# Mutations in a minibinder designed against Cmr5

The target was the CRISPR type III-B/RAMP module-associated protein Cmr5 from Bacillaceae.

Target sequence: MKSLDAHYANIALQSIQELEKSDEAFKTSFGSLCHQFPSMVRLNGLRLTVAFYESKKENTAHARYLAGLKAALGVSISANDIPERGAEYRRMTEQALRASIWFKRYAEAILKCSPTSEPVREGDV

Starting minibinder sequence: NEEEIDDFYVLVGVFLYKIGIKGDKEAFRALVKEIRSAPKENLRAVLEQVREFAEAYPDSEDLKEIYRLVKERL

The two are predicted to dock like this:
Amino acid sequence: MKSLDAHYANIALQSIQELEKSDEAFKTSFGSLCHQFPSMVRLNGLRLTVAFYESKKENTAHARYLAGLKAALGVSISANDIPERGAEYRRMTEQALRASIWFKRYAEAILKCSPTSEPVREGDV
Amino acid sequence: NEEEIDDFYVLVGVFLYKIGIKGDKEAFRALVKEIRSAPKENLRAVLEQVREFAEAYPDSEDLKEIYRLVKERL
């Protein structure tokens, strides 16, 4: 385990723990966003994906996801603050995608856990 | 390899969540078994995660025991 991945994993799990008292509809929405975020970034880029999530009202699953991602990356993650292009943008995009994998892993394991106890081994394609 | 350690890290996190949030005794017993059989490098990889859960749920005797067992193996 690299220390960066451990940090992302801890923040992702902590974000899901904070949902324990939320209703099931909110948890389901958050889990769907965890699944969708890396695909949206790959298809549309980080800036547009963040801008789309920011277009939603406060206290939504979208806002909660961005708060968790900001905590994981340790920087402001707002469409206005994301570099327009270049090496810094690419690095931030790579970090966001790495962090998002841990959110997806725990969302699948905890928010959709089955009694079969099969480990979550799904890789993104 | 990294994939095996990452998979172990997720597995441990899921058990810690079930123990801390839900008081799941079956998850506790399963995690004890995993800790006793896991390689030391796997236990080093999860040590901080286990410590953080034990601190976050100080009323959980099961999480205290998990933390003690990991430290004992190391």

All structures and changes in binding described here were predicted by computation, and none was measured.

## Round 1: E2L/D6W

E2L/D6W replaced two acidic residues in the binder's first helix with hydrophobic ones. The starting design had no reliable placement on the target, so neither had assignable contacts. With these mutations, predicted binding weakened, and the starting design was retained. The variant could not be placed either, leaving the result unexplained.

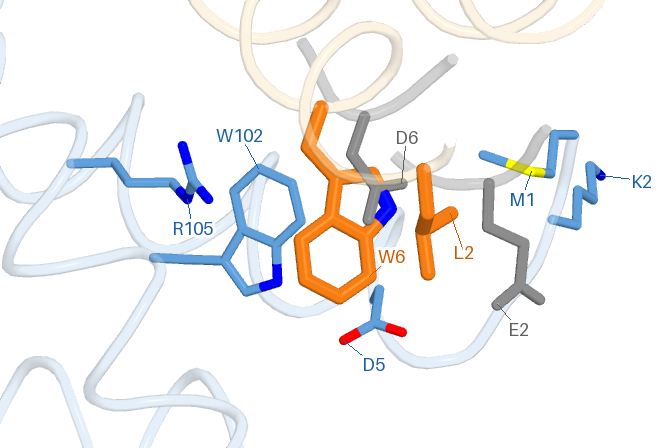
E2L/D6W, with old side chains in gray, new ones in orange, and target Met1, Lys2, Asp5, Trp102 and Arg105 in blue. These views use one predicted model apiece and draw its polar contacts as dashes; a bond that most other predictions lack is treated as absent in the text.

## Round 2: V10F

V10F enlarged binder Val10, a first-helix residue whose contacts were likewise undefined. The binder with V10F was predicted to outbind the starting design and became the best design so far. It now adopted a defined position, with Phe10 against target Trp102, Arg105, Tyr106 and Ala109. The phenyl ring probably covered this largely nonpolar patch more fully than valine could.

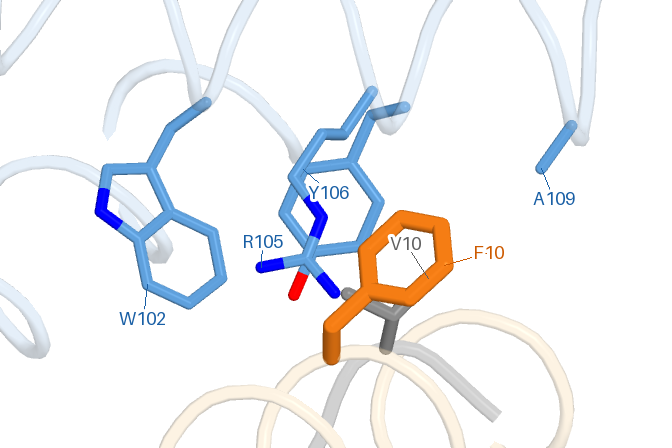
V10F beside target Trp102, Arg105, Tyr106 and Ala109.

## Round 3: F10K/I21G

F10K/I21G changed binder Phe10 together with Ile21, which lay farther along the first helix against target Glu20. The modelled variant was seemingly a weaker binder and was set aside. It no longer docked reliably. Lysine may have been costly to bury, while glycine removed a side chain and tends to destabilize helices.

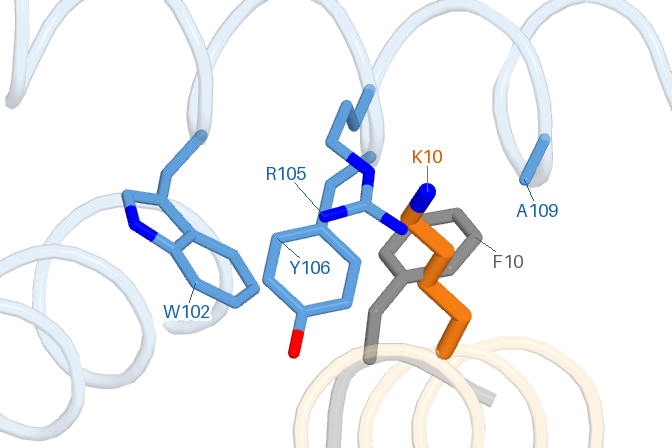
F10K laid onto the earlier design's pose, with target Trp102, Arg105, Tyr106 and Ala109.

## Round 4: F10Y

F10Y added a hydroxyl to the binder ring that rested on target Trp102, Arg105, Tyr106 and Ala109. With this mutation, predicted binding weakened sharply, and phenylalanine stayed. No dependable complex emerged, suggesting that the patch lacked either room or a hydrogen-bond partner for the hydroxyl.

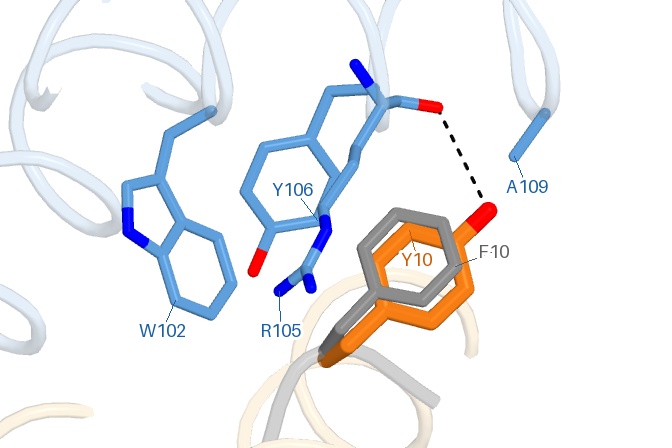
F10Y beside target Trp102, Arg105, Tyr106 and Ala109.

## Round 5: K33E/F53H

K33E/F53H altered binder Lys33, in the second helix and without a lasting target contact, and Phe53, in the third helix against target Leu13. This binder was predicted to outbind the best design so far by a wide margin, and both mutations were carried forward.

Binder His53 formed a hydrogen bond to target Gln17, while binder Glu33 remained unengaged and binder Tyr17 lost contact with target Leu13. A ring able to pair with a glutamine amide may have suited this spot better, although the charge reversal at position 33 could also have contributed.

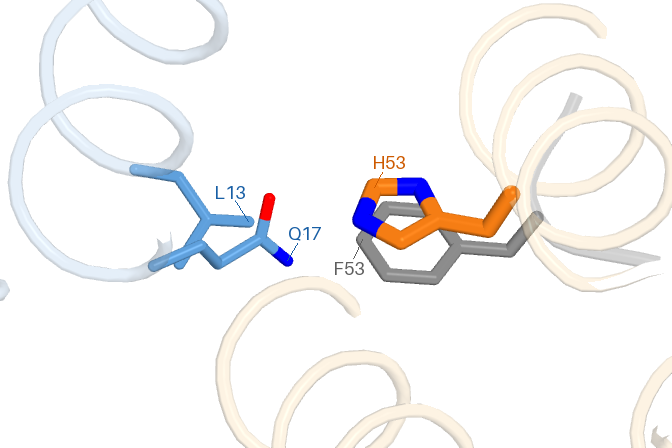
F53H beside target Leu13 and Gln17.

## Round 6: E2D

E2D shortened binder Glu2, which sat near the similarly charged target Asp5. Modelled in complex, the variant seemed about the same as a binder and was not adopted. Asp2 only grazed target Met1 and Lys2, and the conservative exchange probably altered little.

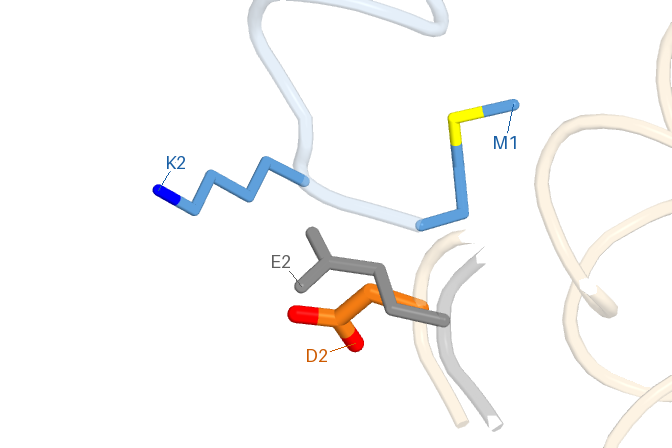
E2D beside target Met1 and Lys2.

## Round 7: E2Q/F10Q/G13N/H53T

This round changed binder Glu2, near target Asp5; Phe10, on the target's Trp102 patch; Gly13, which brushed target Leu13 and Tyr106; and His53, bonded to target Gln17. With E2Q/F10Q/G13N/H53T, predicted binding fell steeply, and the set was dropped. The binder's placement became uncertain. Loss of the phenyl ring, crowding at position 13 and loss of the histidine's bond were all plausible causes.

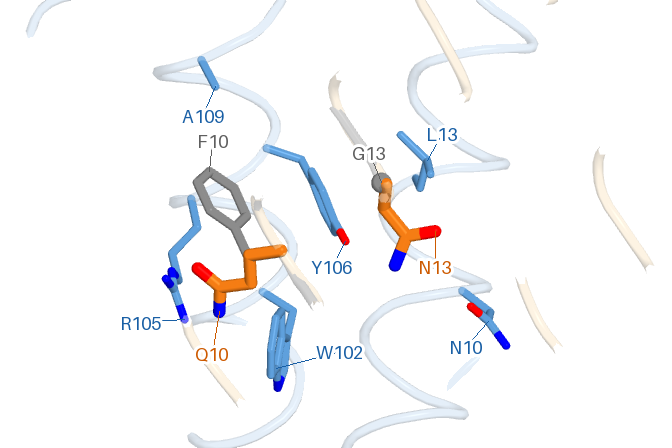
F10Q/G13N laid onto the earlier design's pose, with target Asn10, Leu13, Trp102, Arg105, Tyr106 and Ala109.

## Round 8: D7I

D7I replaced binder Asp7, which formed a salt bridge from the first helix to target Arg105. The binder with D7I was predicted to underperform the best design so far, so aspartate remained. Ile7 found no consistent partner on the target, suggesting that the charge pair had been useful.

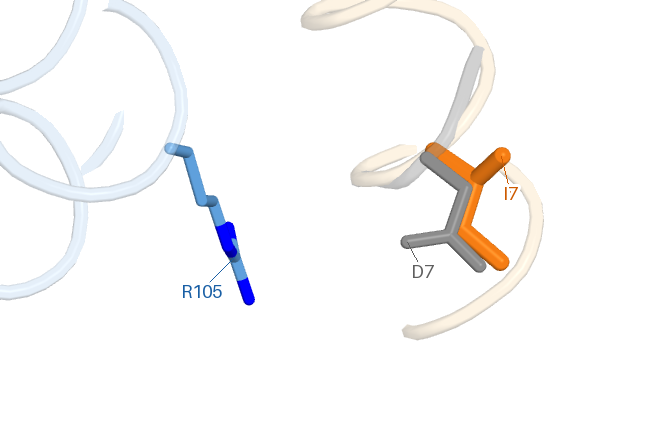
D7I beside target Arg105.

## Round 9: E2T/Y9F/F10V/E52Q

E2T/Y9F/F10V/E52Q altered binder Glu2 and Phe10 again, along with Tyr9 and Glu52. First-helix Tyr9 lay against target Met1, Ala6 and Ala9 and hydrogen-bonded to target Asn10, which third-helix Glu52 only skimmed. The modelled variant was seemingly a far weaker binder and was discarded.

Binder Phe9 kept the nonpolar contacts but lost the hydrogen bond, and binder Gln52 now bonded to target Asn10. Binder Val10 fell short of target Ala109, and Thr2 made no persistent contact. Reduced packing at position 10 and the missing hydroxyl at position 9 may have outweighed the new bond.

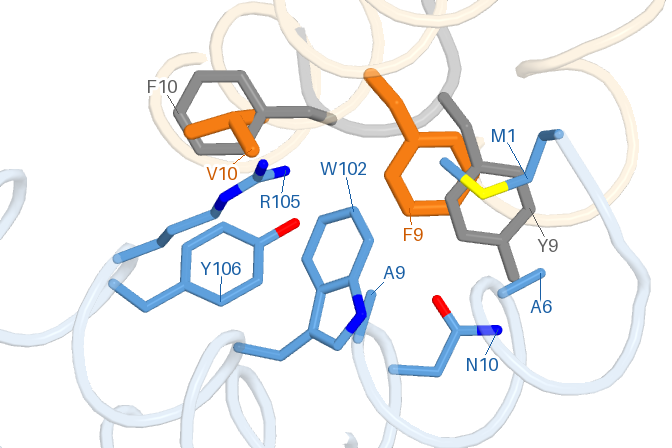
Y9F/F10V beside target Met1, Ala6, Ala9, Asn10, Trp102, Arg105 and Tyr106.

## Round 10: Y9I

Y9I alone removed the binder tyrosine that spanned target Met1, Ala6, Ala9 and Asn10. With Y9I, predicted binding weakened greatly, and tyrosine was kept.

Ile9 touched target Ala6 and Trp102 and made a backbone hydrogen bond with target Tyr106. Binder Glu2 and His53 also gained contacts with target Lys2 and Leu13, respectively. These additions apparently could not replace tyrosine's broad ring and its bond to target Asn10.

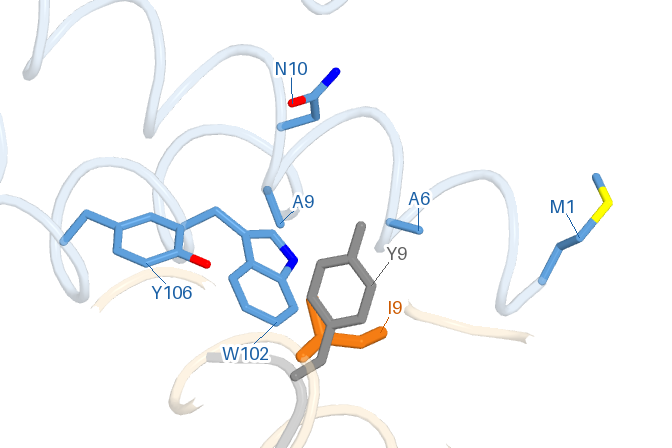
Y9I beside target Met1, Ala6, Ala9, Asn10, Trp102 and Tyr106.

## Round 11: D7N/F10K/I21G/H53F

D7N/F10K/I21G/H53F replaced the binder residues that engaged target Arg105, the Trp102 patch, Glu20 and Gln17, respectively. This binder was predicted to fall far below the best design so far and was not retained. It had no well-defined binding position. Removing the salt bridge, the phenyl ring at position 10 and the histidine together probably left too little support, though their shares could not be separated.

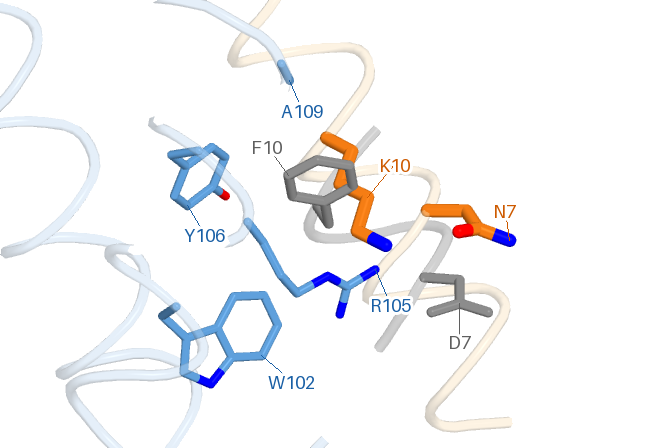
D7N/F10K laid onto the earlier design's pose, with target Trp102, Arg105, Tyr106 and Ala109.

## Round 12: Y9H/F10A/Y17E/Y57W

Y9H/F10A/Y17E/Y57W changed the binder's adjacent interface rings, Tyr9 and Phe10, and two further tyrosines. First-helix Tyr17 contacted target Gln17 and Ile110 and hydrogen-bonded to target Glu20, while loop residue Tyr57 grazed target Gln17. The modelled variant appeared a much weaker binder and was set aside. It could not be docked with confidence, plausibly because the first helix had lost much of its aromatic face.

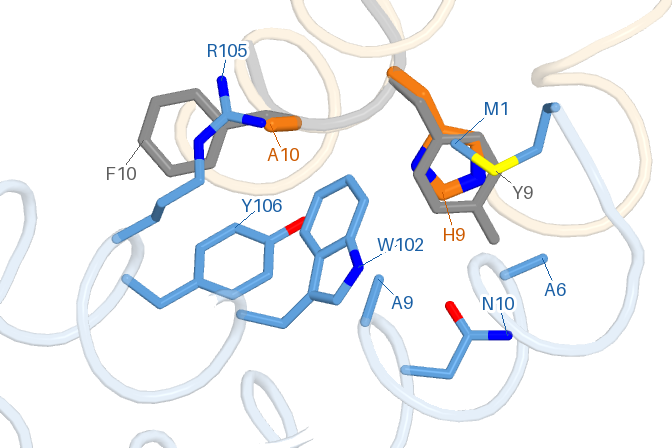
Y9H/F10A laid onto the earlier design's pose, with target Met1, Ala6, Ala9, Asn10, Trp102, Arg105 and Tyr106.

## Round 13: F10R/E52D

F10R/E52D replaced binder Phe10 on the target's Trp102 patch and shortened binder Glu52, which lightly touched target Asn10. With this pair, predicted binding dropped sharply, and neither mutation was kept. The complex was again poorly defined. Arginine would have brought a positive charge onto a largely nonpolar surface beside target Arg105, a likely penalty, although E2D-like shortening at position 52 may also have mattered.

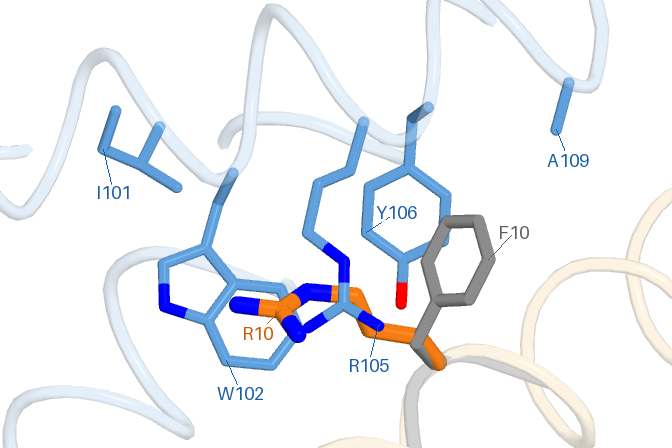
F10R laid onto the earlier design's pose, with target Ile101, Trp102, Arg105, Tyr106 and Ala109.

## Round 14: A45E

A45E added a charge at binder Ala45, a third-helix residue with no stable target contact. The binder with A45E roughly matched the best design so far in predicted binding and did not replace it. Glu45 was equally unengaged, which probably explained the tolerance.

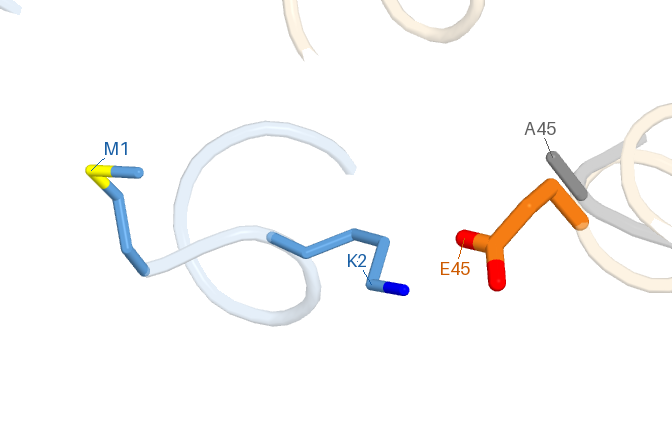
A45E shown with target Met1 and Lys2.

## Round 15: D6E/F15Y/K22E/S60D

D6E/F15Y/K22E/S60D changed binder Asp6, which lay against target Met1 and Trp102 near target Asp5, and first-helix Lys22, which formed a salt bridge with target Glu20. Binder Phe15, in the same helix, and Ser60, in a loop, had no regular target partners. The modelled variant was seemingly a stronger binder and became the best design so far.

Binder Glu6 kept the same neighbours, including the like charge, while Tyr15, Glu22 and Asp60 made no lasting target contacts. Binder Tyr17 regained target Leu13 and lost its hydrogen bond to target Glu20. That repacking may have helped, but the contacts did not clearly explain a gain that came despite a lost salt bridge.

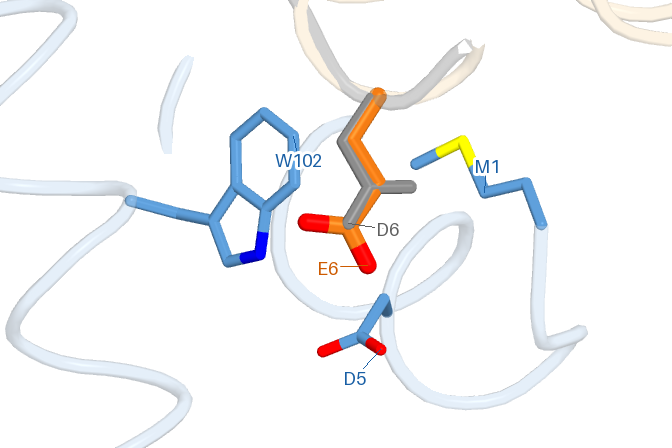
D6E beside target Met1, Asp5 and Trp102.

## Round 16: Y17W/H53R

Y17W/H53R enlarged binder Tyr17, now against target Leu13, Ile16, Gln17 and Ile110, and binder His53, bonded to target Gln17. With these mutations, predicted binding weakened severely, and both were rejected. Arg53 preserved the hydrogen bond, but Trp17 retained only target Gln17 and Ile110. The bulkier ring may have fitted poorly, and the flexible, charged arginine may have carried its own cost.

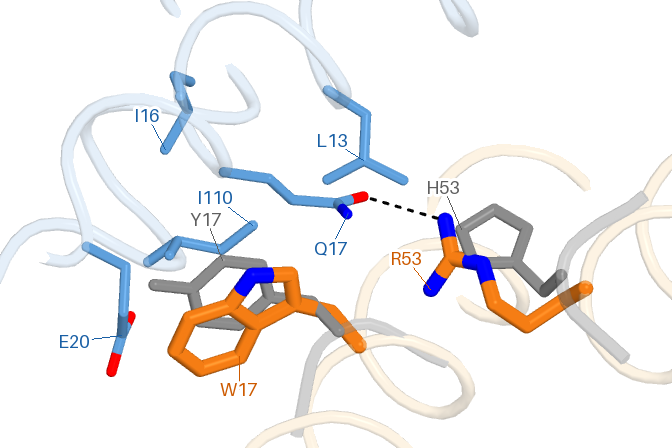
Y17W/H53R beside target Leu13, Ile16, Gln17, Glu20 and Ile110.

## Round 17: D7Y/F10M/V14I/E52Q

D7Y/F10M/V14I/E52Q altered binder Asp7, paired with target Arg105; Phe10, on the adjoining patch; first-helix Val14, against target Tyr106; and Glu52, at the edge of target Asn10. This binder was predicted to underperform the best design so far by a large margin and was dropped.

Binder Tyr7 had no steady partner, Met10 missed target Ala109, and Gln52 remained marginal. Binder Ile14 added a contact with target Ala109, and binder Glu6 took over the salt bridge to target Arg105 while leaving target Met1. These rearrangements apparently did not compensate for the original ring and charge pair, though no mutation was isolated.

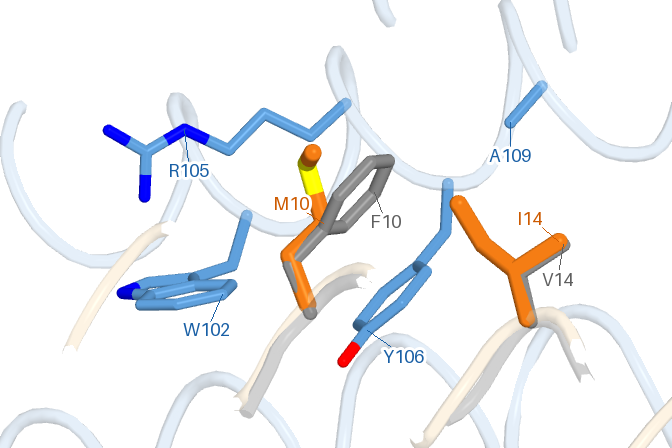
F10M/V14I beside target Trp102, Arg105, Tyr106 and Ala109.

## The design carrying D6E/V10F/F15Y/K22E/K33E/F53H/S60D

The best design overall combined the mutations of rounds 2, 5 and 15. Its interface was confidently modelled, and its predicted binding was far better than that of the starting design.

Final sequence: NEEEIEDFYFLVGVYLYKIGIEGDKEAFRALVEEIRSAPKENLRAVLEQVREHAEAYPDDEDLKEIYRLVKERL

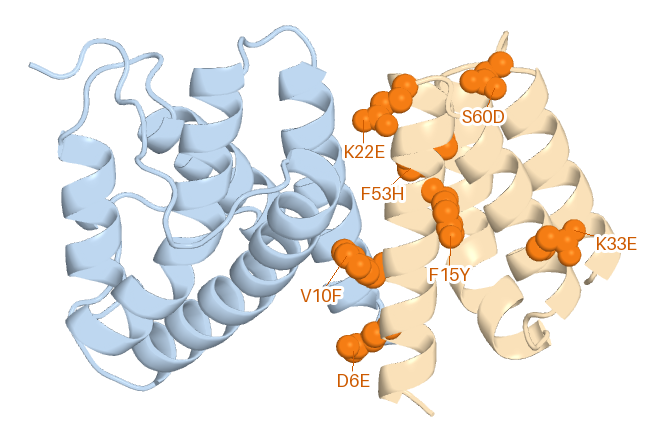
The whole final complex, with the target in pale blue, the binder in pale orange and side chains that differ from the start as orange spheres.

The predictions favored an aromatic face on the binder's first helix: phenylalanine at position 10 for target Trp102, Arg105, Tyr106 and Ala109, and tyrosine at position 9 for target Met1, Ala6, Ala9 and Asn10. They also favored aspartate at position 7, opposite target Arg105. Single mutations supported each of these choices. Evidence for binder Tyr17, against target Leu13, Ile16, Gln17 and Ile110, and for binder His53, bonded to target Gln17, came only from combined mutations. Binder Glu2, Ile5, Glu6, Val14 and Ile21 supplied the surrounding contacts.

The predictions disfavored even an added hydroxyl at binder position 10, and every variant with a charged, polar or smaller residue there fared worse. They also argued against isoleucine at positions 7 or 9, and against combining tryptophan at 17 with arginine at 53.